Scientist: The target is a rhodanese domain-containing protein from Bacillota, possibly just one domain of it, and the binder is an 83-residue minibinder.

Target sequence: MSNTTNRLNYLQAVIDSQLSPTDIMMAESQHPGKFFHVDVRIAPSKMKGQKVIGALEIPLNELPTRLDELPKDKTIIVSTWGATCSLAKSASIILIQAGFDVLELSGGVALWQEFEFPTEDSTYL

Starting binder: QIKKLKKILKKLGKVKPKDDKKFIKLYDMAKRMLEILEKSDVDEKATKRSIKLIIKILLKALKKYFPGDAEVRKIMKELEKLQ

Where do they meet?

Colleague: Binder helices 2 and 3 and the intervening loop cover two target stretches, T22 to P32 and E114 to F117. Both the structures and the binding outcomes are computer predictions, not measurements. Each round mutates the template, meaning the best design so far, and is compared with it.

Scientist: What does K to Q at position 64 do?

Colleague: It ranks about the same, so the template stays. On helix 3, K64 forms a salt bridge with target E116, whereas neutral glutamine hardly reaches it. That charge pair seems dispensable.

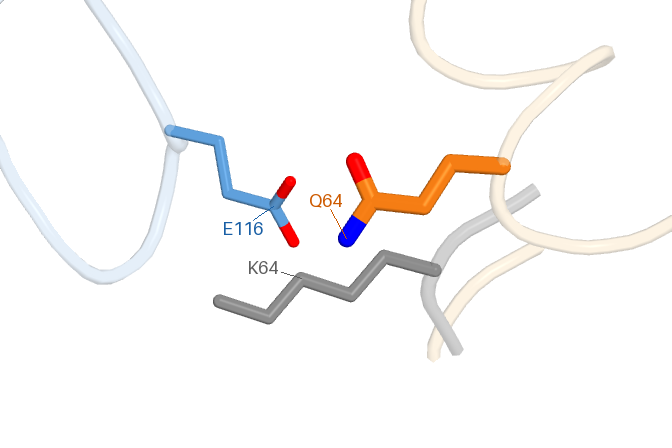
K to Q at position 64 near E116, with the old side chain gray, the new one orange and target residues blue. Throughout, dashed lines are the polar contacts of just the one model drawn; the discussion ignores those that don't recur across predictions.

Scientist: And K to R at position 22, M to Y at 33 and I to H at 36?

Colleague: The trio ranks far worse and is dropped. All lie on helix 2: K22 grazes target E114, while M33 and I36 share target M26. More polar rings may suit that greasy surface poorly, but no reliable pose emerges to check.

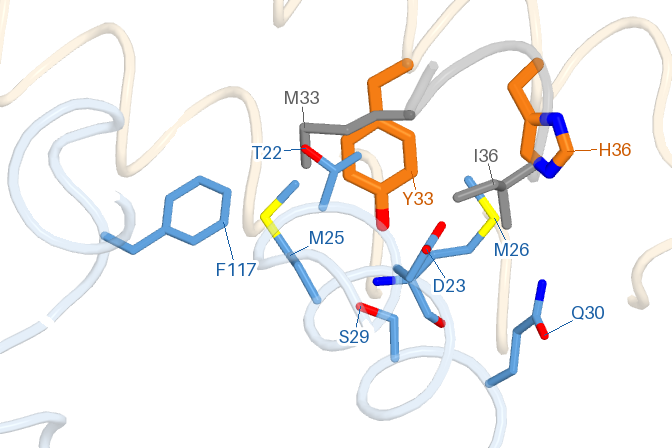
M to Y at position 33 and I to H at 36, with target T22, D23 and M26.

Scientist: What about I to A at position 55 and K to R at 60?

Colleague: This pair is predicted to bind more tightly and becomes the template. Position 55 makes no lasting target contact either way. K60 rests against target E116, whereas arginine hydrogen-bonds to its backbone. That may explain the gain, though neither mutation is tested alone.

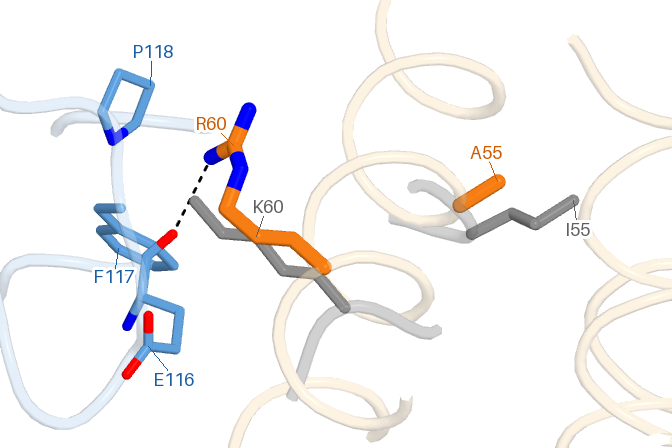
K to R at position 60 and I to A at 55, with target E116 and F117.

Scientist: Next come R to Y at position 49, L to M at 53 and K to E at 64.

Colleague: The calculation strongly disfavors them, so they are discarded. In the template, R49 hydrogen-bonds to the backbone of target S29 and Q30, and L53 lies against target M25. Glutamate at 64 could repel target E116, but the variant's placement is too uncertain to assign blame.

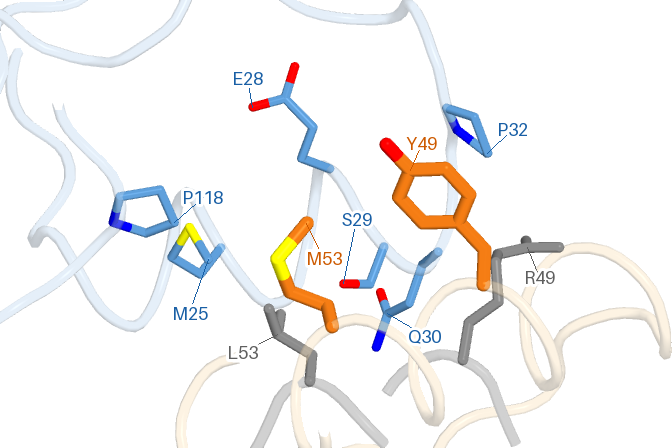
R to Y at position 49 and L to M at 53, with target M25, S29, Q30 and P32.

Scientist: How about L to I at position 37 with R to M at 49?

Colleague: They are predicted to diminish binding sharply and are not kept. I37 gains packing on target M26, but M49 loses arginine's backbone hydrogen bonds and its contact with target P32. Binder S40 also releases target Q30, suggesting that arginine helps secure this end.

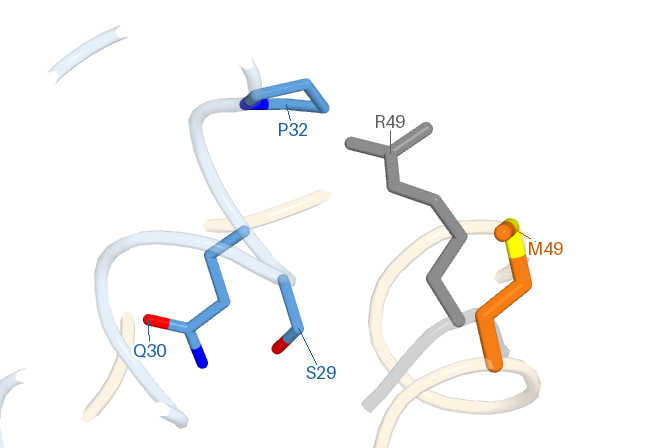
R to M at position 49, with target S29, Q30 and P32.

Scientist: And R to G at position 32 with V to I at 42?

Colleague: The result ranks far worse, leaving the template unchanged. In the loop, isoleucine meets target Q30 just as valine does. Glycine removes the salt bridge to target D23 and may loosen helix 2, making it the likelier cause.

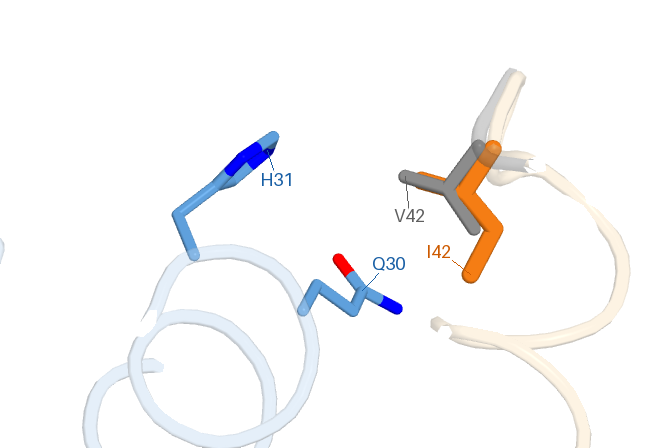
V to I at position 42, with target Q30 and H31.

Scientist: What of R to K at position 32 and M to F at 33?

Colleague: That variant is predicted to bind more weakly and is set aside. F33 adds target M25 to methionine's contacts, but K32 leans on target T22 instead of pairing with D23. Positive charge alone may not replace arginine's reach and geometry.

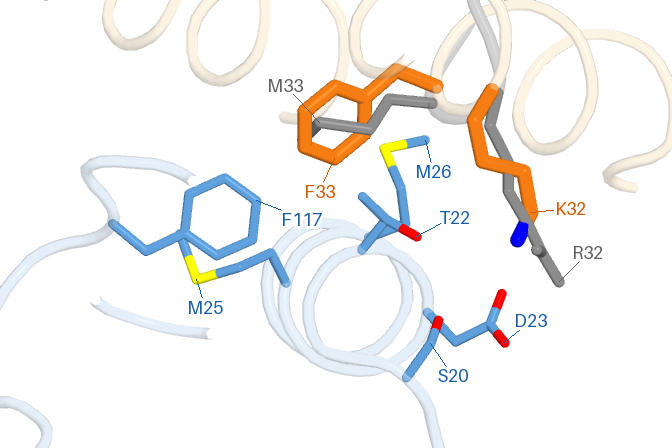
M to F at position 33 and R to K at 32, with target T22, D23 and M25.

Scientist: What happens with L to F at position 26?

Colleague: It ranks better and joins the template. On helix 2, leucine only brushes target E114, while phenylalanine settles against target F115 and E116. The larger ring probably fills space that leucine leaves open, and this gain belongs to one mutation.

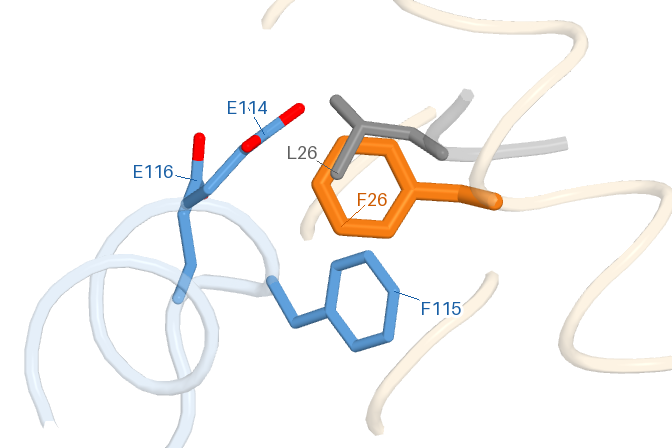
L to F at position 26, with target E114, F115 and E116.

Scientist: Then K to E at position 25 and R to H at 60?

Colleague: Predicted binding is essentially unchanged, so neither is adopted. E25 gives up lysine's hydrogen bond to the target E114 backbone and sits near that like charge, but packs against target F115. H60 still hydrogen-bonds to target E116, and binder K22 gains a salt bridge with E114. Gains and losses may cancel.

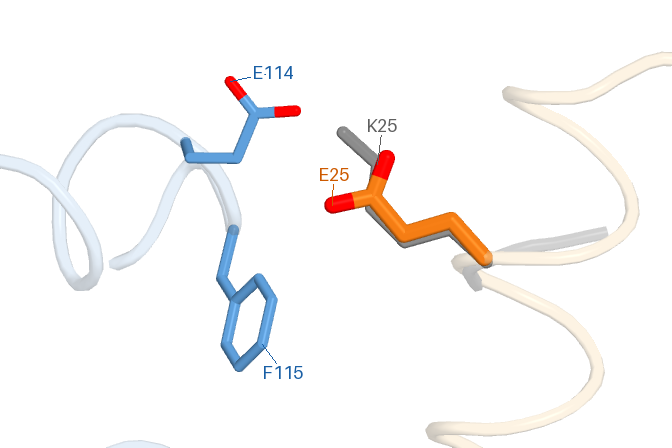
K to E at position 25, with target E114 and F115.

Scientist: What about M to G at position 29 and R to E at 60?

Colleague: They are computed to be unfavorable, and the template stands. Glycine gives up methionine's packing against target F115 and F117, while E60 loses contact with target E116, perhaps through repulsion. Either loss could matter.

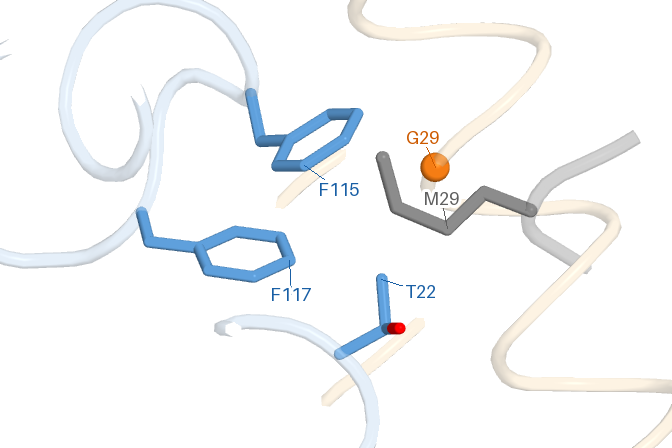
M to G at position 29, with target T22, F115 and F117.

Scientist: And L to K at position 53, R to K at 60 and K to E at 64?

Colleague: This set ranks far worse and is left behind. No dependable pose results, so I can only infer that lysine suits hydrophobic target M25 poorly, or that glutamate repels target E116.

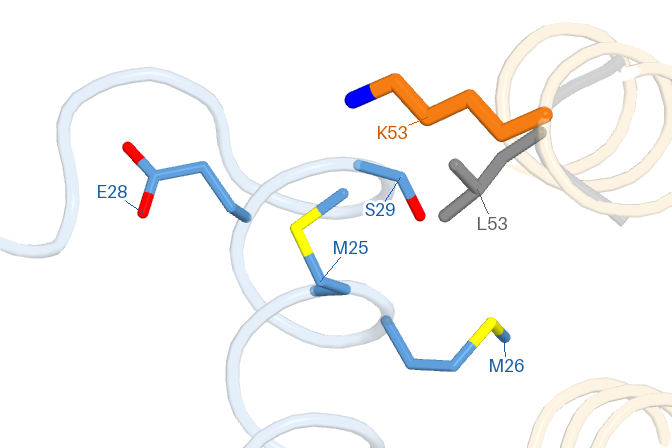
L to K at position 53, overlaid on the earlier design's pose, with target M25, M26 and S29.

Scientist: How do S to T at position 40, V to I at 42 and L to M at 53 fare?

Colleague: They are predicted to bind much more weakly, so none stays. T40 touches target Q30 without serine's hydrogen bond, and I42 keeps valine's contact there. M53 spreads from target M25 onto M26 and S29. The lost bond or crowding could be responsible.

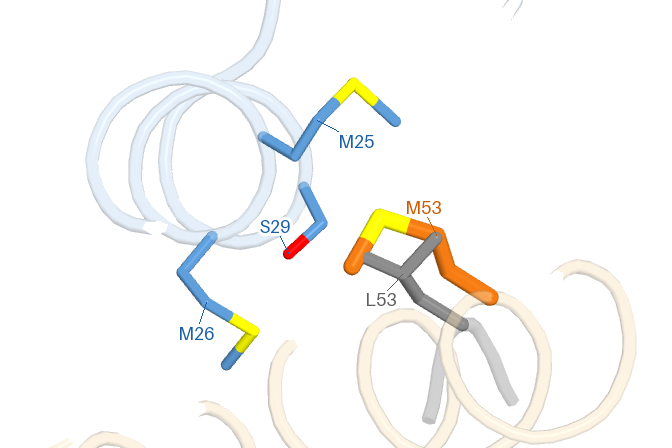
L to M at position 53, with target M25, M26 and S29.

Scientist: What about K to L at position 25, K to E at 48 and I to S at 57?

Colleague: Together they are predicted to boost binding, giving a new template. L25 trades a backbone hydrogen bond for packing on target E114 and F115, plausibly extending the hydrophobic patch beside binder F26. On helix 3, position 48 stays clear of the target and 57 only skims it, before and after. Leucine's share of the gain isn't isolated.

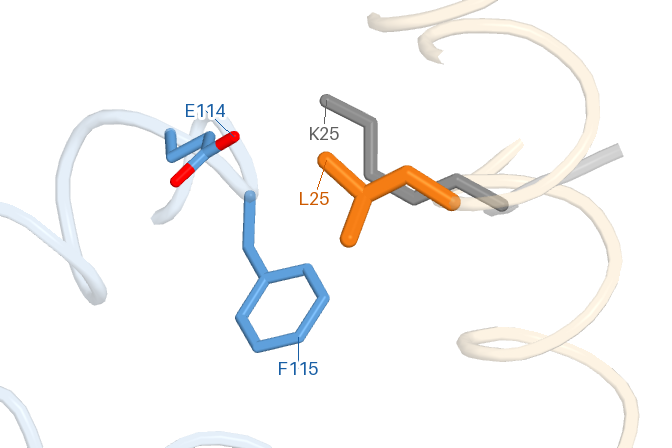
K to L at position 25, with target E114 and F115.

Scientist: And L to F at position 53 alone?

Colleague: It is heavily disfavored by the calculation, so leucine stays. The ring keeps contact with target M25 and reaches S29, but binder S50 loses its backbone hydrogen bond to S29. The bulk probably disturbs the fit of helix 3.

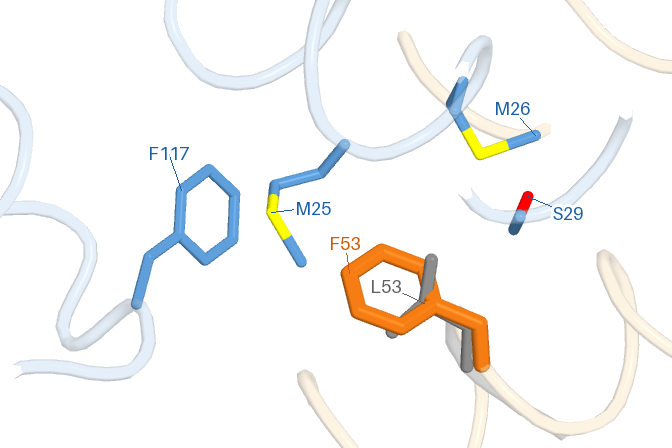
L to F at position 53, with target M25, M26 and S29.

Scientist: What if S to D at position 50 and K to Y at 64 accompany L to F at 53?

Colleague: That also ranks far worse than the template and is dropped, with no trustworthy pose. It replaces the serine bonded to target S29 and the lysine paired with target E116, though F53 alone might account for the decline.

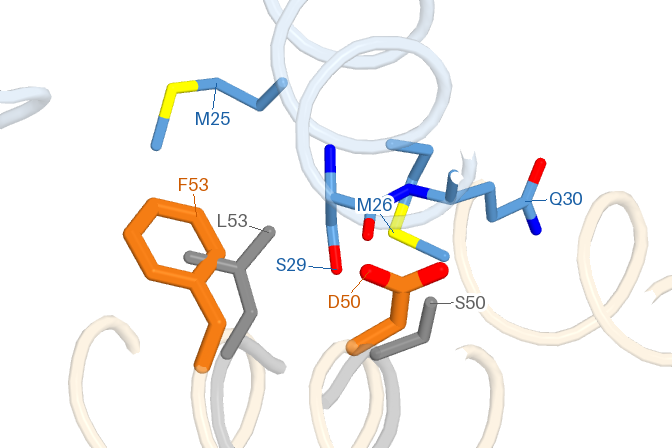
L to F at position 53 and S to D at 50, overlaid on the earlier design's pose, with target M25 and S29.

Scientist: How about A to L at position 46 and K to R at 64?

Colleague: The pair ranks worse and isn't carried forward. R64 keeps the salt bridge to target E116. On helix 3, L46 presses on target Q30, which alanine only grazes, and binder S50 loses both hydrogen bonds to target S29. Leucine may wedge this end apart.

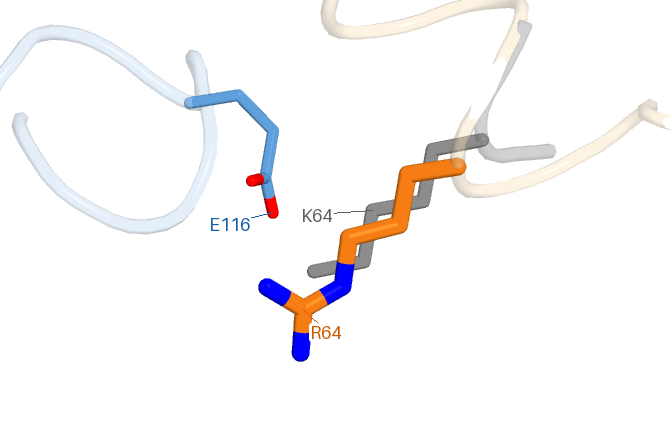
K to R at position 64, with target E116.

Scientist: Which design comes out best overall?

Colleague: The template from round 13, which carries L25, F26, E48, A55, S57 and R60. It ranks far better than the start, with a confidently predicted interface.

Final binder: QIKKLKKILKKLGKVKPKDDKKFILFYDMAKRMLEILEKSDVDEKATERSIKLIAKSLLRALKKYFPGDAEVRKIMKELEKLQ

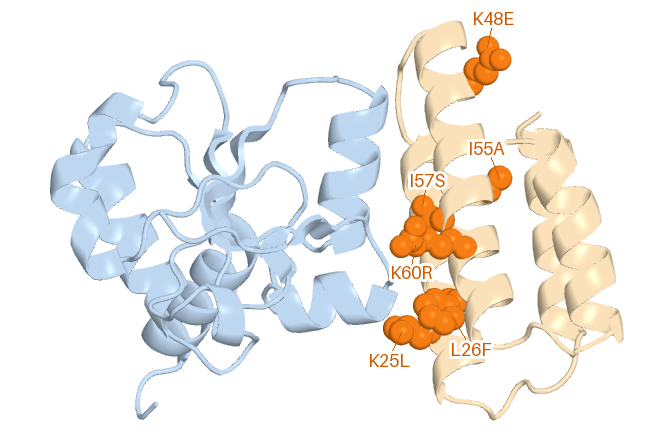
The final complex, with the target pale blue, the binder pale orange and side chains that differ from the start as orange spheres.

Scientist: So what does this target want from a binder?

Colleague: The predictions favor hydrophobic side chains at binder positions 25, 26 and 29 around target F115, with the clearest evidence for phenylalanine at 26. Binder M33, I36, L53 and I54 cover target T22, M25 and M26.

Around that core, they favor arginine at 32 for target D23, arginine at 49 for the backbone of target S29 and Q30, and small serines at 40 and 50 to hydrogen-bond with those two residues. Binder K64 and Y65 meet target E116, although the charge at 64 appears optional.

They disfavor replacing L53, especially with phenylalanine. More tentatively, because these mutations come in groups, they argue against glycine in helix 2, extra bulk at 42 or 46, and acidic side chains at 60 or 64 facing target E116.